The target, a DUF1697 domain-containing protein from Fulvivirga, has the sequence MKHVCLLRGVNVSGSNKIKMAELREALESEVDLNNIQTYIQSGNIILDSELNKNEVSIKVHQCIKKSFGFDMPVLTLSQDELKAIKSANPYSDSDIKKQYFVFLFSIPEEEQIKKMNALSYPNEEFTITDSVVYYHPKEGYGKAKLSNNAFENKLKVRATARNLNTLETLIKLAQ

The starting design, a 64-residue minibinder, has the sequence QLTGNFDDDYYAFMRRQGVSEAEAEEYLDLGYFVDVQDGIRNMTEAEFEEDMSFILEEIEEELQ

Folding the sequences together gives this model.
């Protein structure tokens, strides 16, 4: 069974530097994890395992902590979950270079969702769900007022962002 | 010196590295720099250059 694991905050902001070749080697040493692939440096892992998604997250987290010393959040998703997320994107007709997915590690509280939905951002659109925030910064991610950290702070959950090209590539690799 | 405008700072860095504008744009479109785009407003110049250099080295090693 294929799983996709997303790491939060690897290889950025001067912390948690991990070479992808070393990450693949460390994960390949794990008995229950097979056929390890990574896509780009942002912590996108594709692997085979008979473990369930929660067990995979724990195994990958423990492997990274053992091998690199980092206490890194791991979110595990199936190809079907990624496909469902992509197909539900309310901004799918917008500029493909300006579609982002803020994956949530836990379900935000309804109070925080209501507070965030009441804020005004005239150049940015977002739609909050239990598992992902669909995000469309109309002027591009680099000019946006919101960010992965802003979503985390306002929703009180951990999150990790990817663009549409990465999501599509992960769906393809998870076949 | 960082201007604080991601596009200006990104392409200036890539020009200094000898990366063509077309290649630099492709890397953005592929999603390599989402976290740098997210964090640039809170980075020093040294932190920006360290992250950019690390990511570019990883790109070259992984794409072969």
């Amino acid at each position: 069974m294929k799983h996709v694991c997303l790491l939060r905050g690897v290889n950025v902001s001067g912390s948690n530097k991990i070479k992808m070749a070393e990450l693949r080697e460390a994960l390949e040493s794990e008995v229950d994890l097979n056929n390890i692939q990574t896509y780009i440096q942002s912590g996108n892992i594709i692997l085979d395992s008979e473990l369930n998604k929660n067990e995979v997250s724990i195994k990958v987290h423990q492997c990274i902590k053992k091998s690199f010393g980092f206490d890194m959040p791991v979110l595990t998703l199936s190809q079907d979950e990624l496909k469902a997320i992509k197909s539900a994107n309310p901004y799918s007709d917008s500029d493909i270079k300006k579609q982002y997915f803020v994956f949530l590690f836990s379900i935000p509280e309804e109070e925080q969702i209501k507070k965030m939905n009441a804020l005004s951002y005239p150049n940015e659109e977002f739609t909050i769900t239990d598992s992902v925030v669909y995000y469309h910064p109309k002027e591009g991610y680099g000019k946006a007022k919101l960010s992965n950290n802003a979503f985390e702070n306002k929703l009180k959950v951990r999150a990790t962002a990817r663009n549409l090209n990465t999501l599509e590539t992960l769906i393809k690799l998870a076949q | 010196q960082l201007t604080g405008n991601f596009d200006d700072d990104y392409y200036a860095f890539m020009r200094r590295q000898g990366v063509s504008e077309a290649e630099a744009e492709e890397y953005l479109d592929l999603g390599y720099f989402v976290d740098v785009q997210d964090g640039i407003r809170n980075m020093t110049e040294a932190e920006f250059e360290e992250d950019m250099s690390f990511i570019l080295e990883e790109i070259e090693e992984e794409l072969q």

The site is built largely from target loops. One side offers N11, V12 and the stretch from K17 to M20, with R24 nearby, and faces the binder's fourth helix. The second and third binder helices meet target I40, Q41, K97, Y141 and the region from A161 to T166. All structures here are computed, and every verdict on binding is a prediction drawn from them, with nothing measured. Each design makes its swaps in the baseline, the best binder so far.

We begin with L30Q. Binder L30, in the second helix, hydrogen-bonds through its backbone to target N165 and T166. The resulting design is predicted to bind about as tightly as the baseline. Q30 keeps the same bonds, as one might expect when they do not involve the side chain. The starting design remains the baseline.

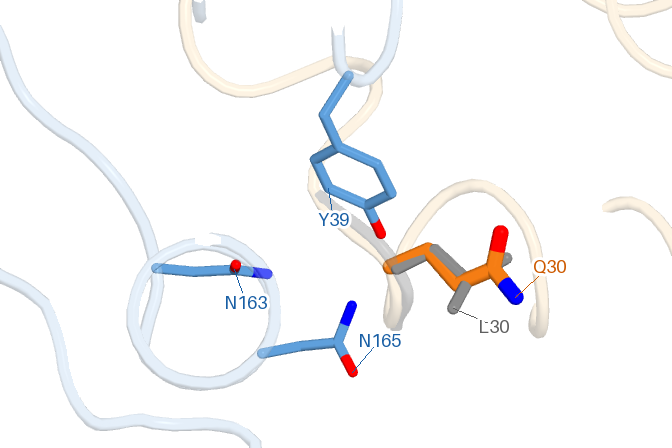
L30Q near target Y39, N163 and N165, with the old side chain in gray, the new one in orange and target residues in blue. Each close-up shows one of several predicted models, with close polar atoms joined by dashes; the description keeps to bonds found in a majority of the models.

E58D shortens an acidic side chain in the fourth helix. Binder E58 rests against target K19 and Q41, forms a salt bridge with K19 and hydrogen-bonds to the M20 backbone. As I read the prediction, this swap is a gain for binding. D58 gives up the salt bridge but keeps the M20 bond and adds one to Q41, while binder I55 now touches target N11. The shorter reach seems to place the carboxylate well between its hydrogen-bond partners. E58D is carried forward.

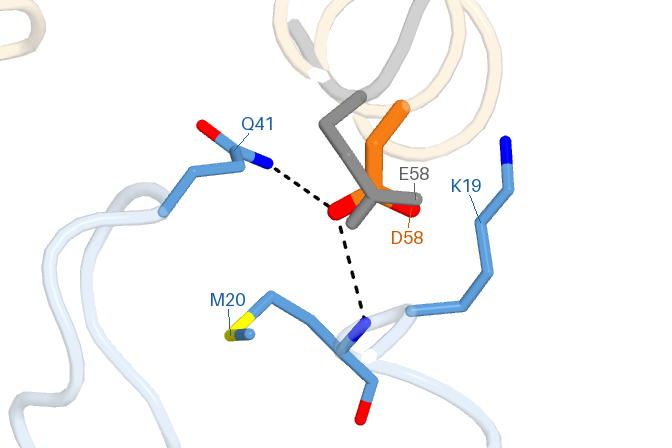
E58D with target K19, M20 and Q41.

Y32I replaces a third-helix aromatic that lies against target I40 and Q41. With this swap, the modelled interaction is reinforced. I32 touches only I40, and binder D58 now also nestles against target M20. A compact hydrocarbon side chain plausibly suits the nonpolar I40 and lets neighboring parts settle. Y32I joins the baseline.

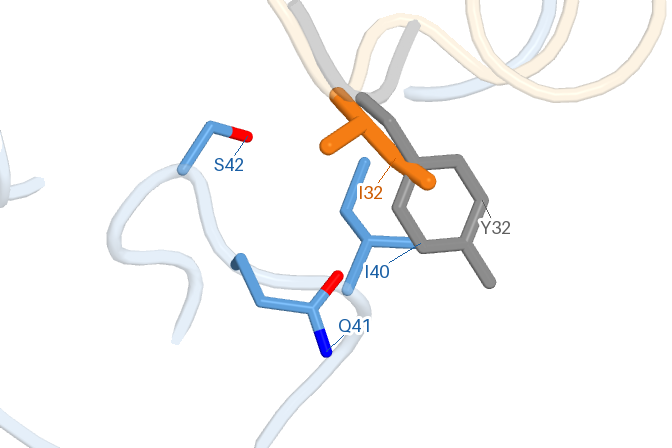
Y32I with target I40, Q41 and S42.

D58L puts a nonpolar residue where the binder's aspartate hydrogen-bonds to target Q41 and the M20 backbone. This form is predicted to perform far worse than the baseline. L58 touches target N11, K19 and Q41, but its side chain cannot accept hydrogen bonds and both disappear. Nonpolar contact is apparently a poor substitute here, and D58 stays.

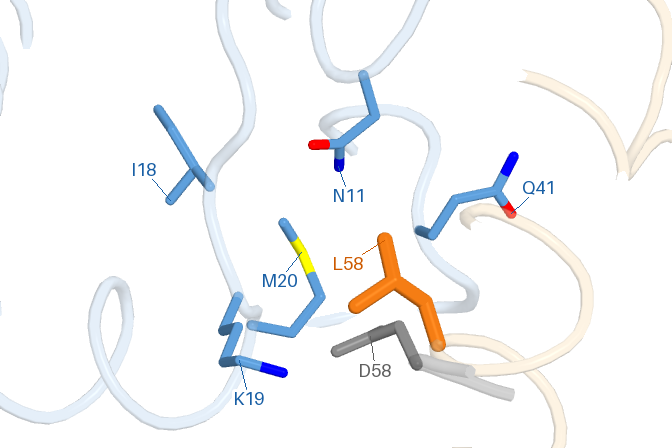
D58L with target N11, I18, K19, M20 and Q41.

D29E/E61D lengthens one binder acid and shortens another. D29 forms a salt bridge with target K97 and a backbone hydrogen bond to N163, while E61 leans on target K19 and pairs with its charge. Per the model, the pair probably leaves affinity about unchanged. Both salt bridges and the backbone bond survive, although D61 no longer lies along K19. Flexible lysines can likely accommodate either length of acid. Neither swap is kept.

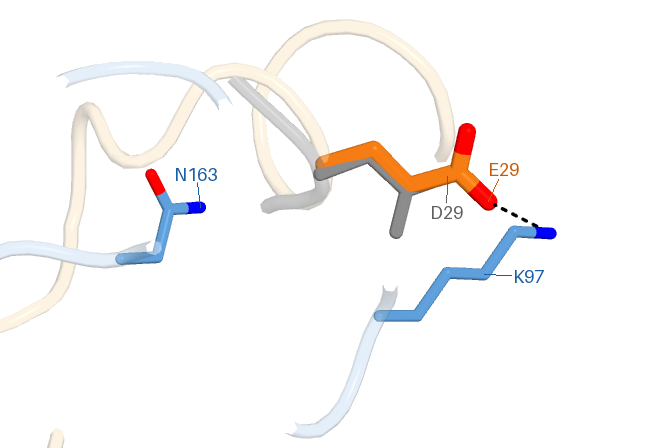
D29E with target K97 and N163.

Next comes F54Q, in the fourth helix, where the binder's ring sits against target N11, K17, I18 and K19. The result is a far looser predicted binder. Q54 leaves all those partners and touches only Q41, and more distant links go too, including the salt bridge from binder E25 to target K97. Lysines have long hydrocarbon stems, so this patch probably favors a broad nonpolar surface despite its charge. F54 is retained.

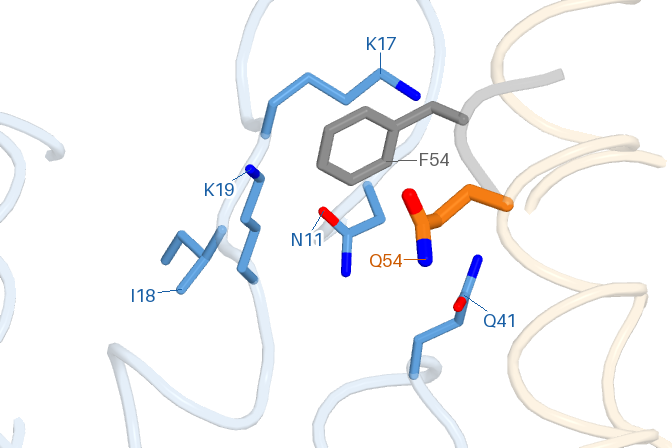
F54Q with target N11, K17, I18, K19 and Q41.

D58Y introduces a large ring in place of the binder aspartate that sits among target K19, M20 and Q41. The prediction makes this a loss for binding. Y58 touches M20, I40 and Q41 and hydrogen-bonds to the I40 backbone, but the aspartate's bonds are gone, and binder F54 loses target I18. The new bond evidently does not make up for the old arrangement. The baseline stands.

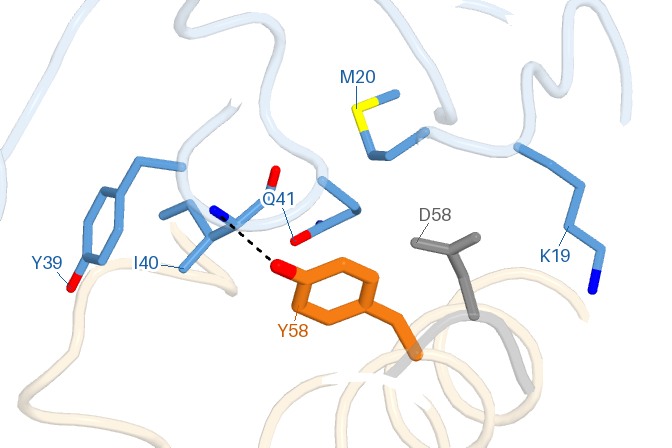
D58Y with target K19, M20, Y39, I40 and Q41.

L30I/D51T changes two binder helices at once. L30 makes backbone bonds to target N165 and T166. D51, in the fourth helix, touches target V12 and S13, bonds to the S13 and G14 backbone, and forms a salt bridge with K17. Owing to these swaps, the computed interaction is strengthened. I30 lies against I40 and N165 and keeps the T166 bond, while T51 retains only the V12 contact. Better nonpolar fit may outweigh the lost polar links, but neither swap can be credited alone. Both enter the baseline.

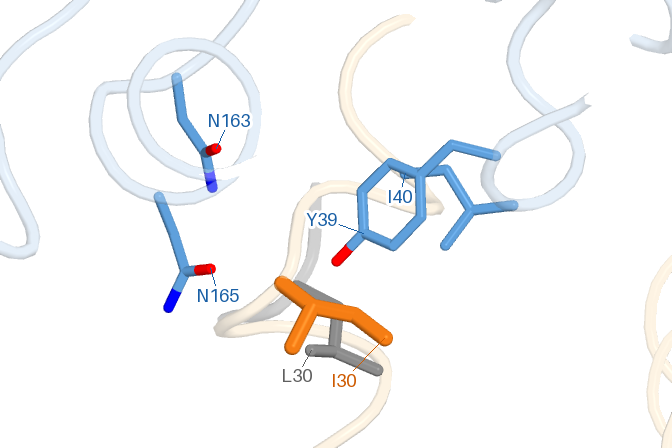
L30I with target Y39, I40, N163 and N165.

F54M offers a flexible nonpolar chain in place of the binder ring that spans target N11, K17, I18 and K19. Against the target, this form is expected to do worse than the baseline. M54 holds on to N11 and K17 but lets go of I18 and K19. The penalty is smaller than with glutamine, suggesting that nonpolar character helps and that the ring's breadth matters as well. F54 stays.

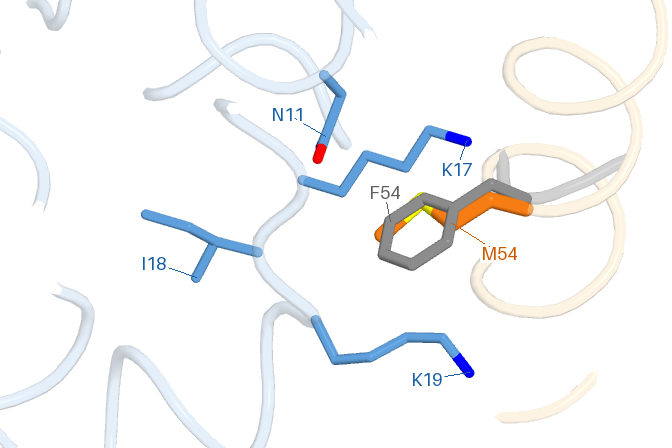
F54M with target N11, K17, I18 and K19.

E61S removes the binder glutamate that rests on target K19 and forms a salt bridge with it. According to the model, this probably has little effect on affinity. S61 makes no lasting contact with the target, so that salt bridge appears dispensable, perhaps because binder E57 also pairs with K19. The swap is not adopted.

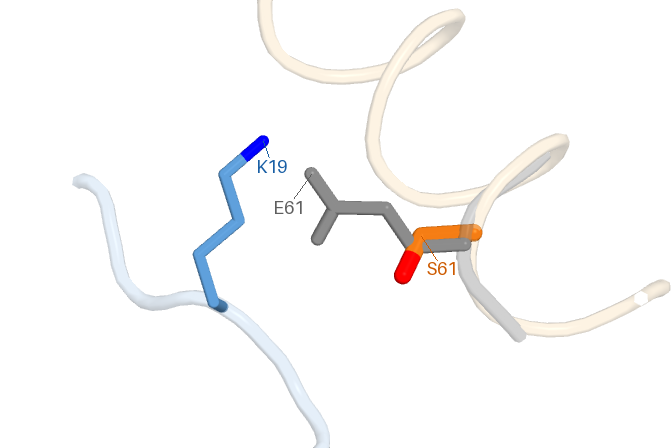
E61S with target K19.

Now consider I30K, which adds a positive charge where the binder's isoleucine touches target I40 and N165 and bonds through its backbone to T166. The design comes out as tight a predicted binder as the baseline. K30 still reaches I40, presumably with its hydrocarbon stem, and its backbone bonds to both N165 and T166. The position looks tolerant, and I30 remains.

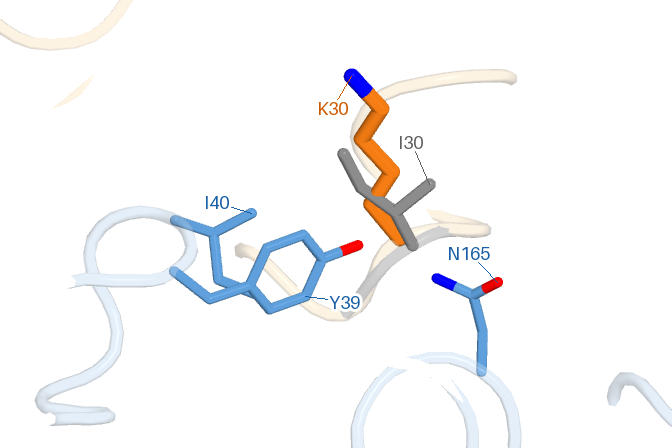
I30K with target Y39, I40 and N165.

D58N/E61N turns two binder acids into neutral amides. D58 hydrogen-bonds to target Q41 and the M20 backbone, and E61 pairs with target K19. By the prediction, this is a large loss for binding. N58 only grazes K19, N61 has no stable partner, and binder E57 loses its salt bridge to K19 too. Since E61S was tolerated, suspicion falls on D58N, although removing both charges together may be what hurts. Both swaps are dropped.

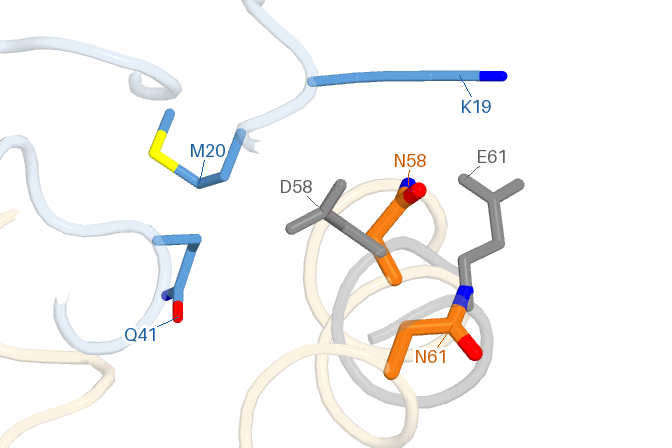
D58N/E61N with target K19, M20 and Q41.

I30L/V36S restores the original leucine and makes a third-helix position polar. Binder I30 lies against target I40 and N165, whereas V36 only brushes target V12. With these swaps, the strength of the modelled interaction is essentially undisturbed. L30 touches I40 and makes backbone bonds to N165 and T166, and S36 remains marginal. Binder D38 loses its hold on target Y141 while V34 gains a backbone bond to it, so the changes may offset each other. The baseline is unchanged.

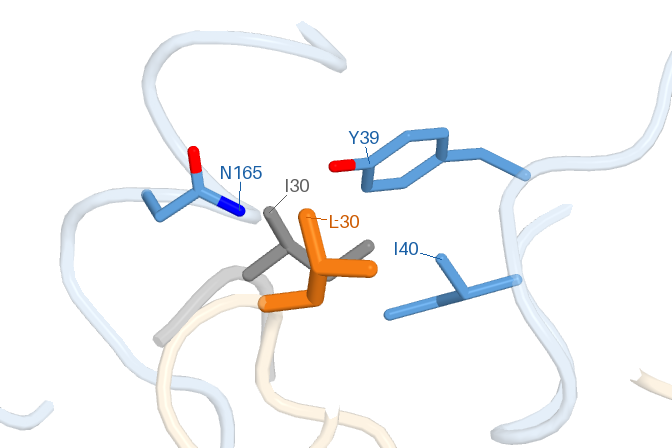
I30L with target Y39, I40 and N165.

D58E returns the starting glutamate to the binder position where aspartate bonds to target Q41 and the M20 backbone. This form is predicted to fare worse than the baseline. E58 regains the K19 salt bridge and keeps the M20 bond, but loses the Q41 bond and the close fit against M20. Because the charge is the same, side-chain length is the likely cause. D58 is kept.

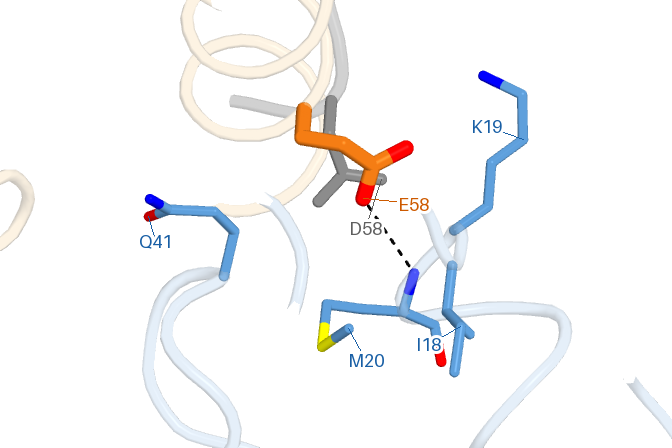
D58E with target I18, K19, M20 and Q41.

I59V trims a fourth-helix residue of the binder that touches target Q41. Per the model, it probably does not alter affinity. V59 makes the same contact, so the extra carbon seems to contribute little, and I59 is left in place.

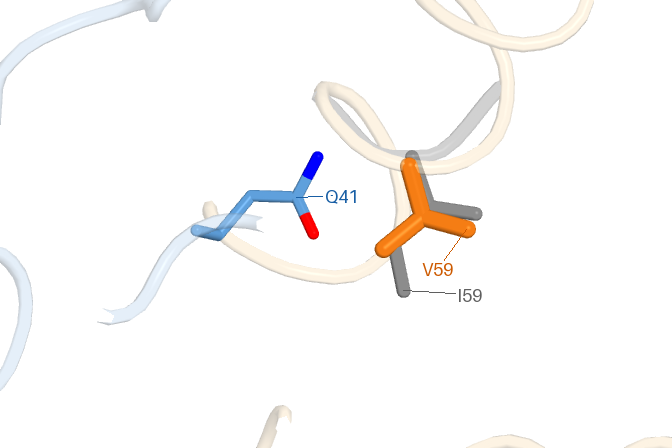
I59V with target Q41.

G31I/I32L alters the binder's loop into the third helix and the residue that follows. G31 sits just within reach of target I40, S42, N163 and T166, and I32 rests on I40. This design is a far looser predicted binder than the baseline. I31 finds no consistent contact, L32 merely skims N163, and binder E25 and D29 lose their grip on target K97 and N163, including the E25 salt bridge and the D29 backbone bond. Glycine may allow a turn or close approach that isoleucine cannot, though the swaps are not tested separately. Neither is kept.

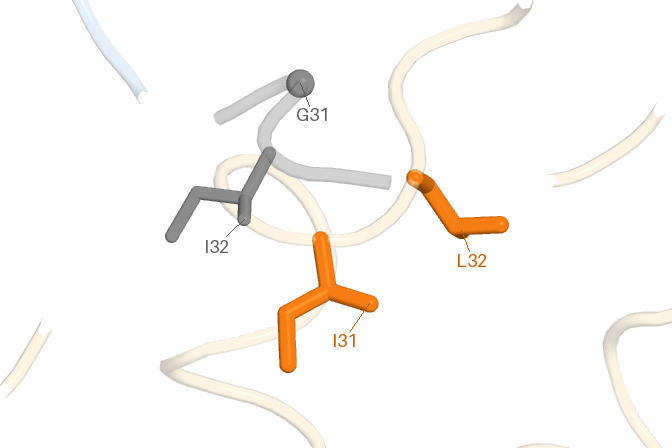
G31I/I32L, with the old binder laid onto the new pose and no target residue near enough to draw.

The best design overall carries L30I/Y32I/D51T/E58D. It is predicted to bind far better than the start, with a confidently modelled interface. Its sequence is QLTGNFDDDYYAFMRRQGVSEAEAEEYLDIGIFVDVQDGIRNMTEAEFEETMSFILEDIEEELQ

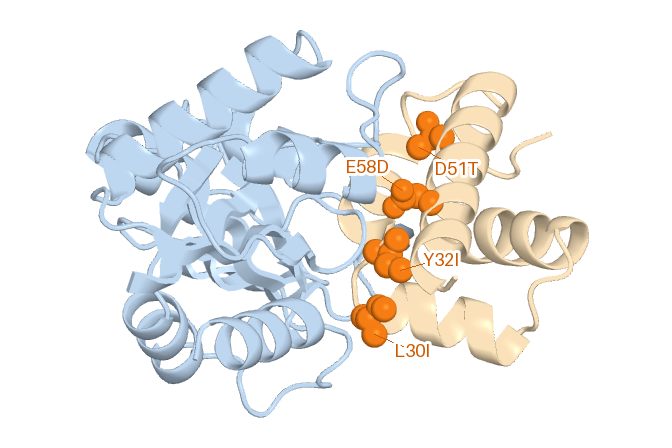
The final complex, with the target in pale blue, the binder in pale orange and side chains that differ from the start as orange spheres.

The predictions favor a binder that meets this target's K17 to M20 stretch with two kinds of side chain. Position 54 wants a broad nonpolar ring across target N11, K17, I18 and K19, with phenylalanine preferred over methionine and far over glutamine. Position 58 wants aspartate, a short acid that bonds to both target Q41 and the M20 backbone. Longer, nonpolar or aromatic residues are best avoided there, as is neutralizing 58 and 61 together.

Beside target I40, the predictions favor isoleucine over tyrosine at binder 32, and argue for leaving the G31 and I32 pair intact. T51 against target V12 is favored in combination with I30, although position 30, which bonds through its backbone, accepts varied side chains. Positions 59 and 61 are forgiving of the single swaps tried. The final model also uses binder E25 and D29 at target K97, V34, Q37 and D38 around target Y141, and E57 and E62 at target K19 and R24, though none of these is tested alone. Overall, a well-fitted ring and well-placed hydrogen bonds appear to matter more here than additional salt bridges.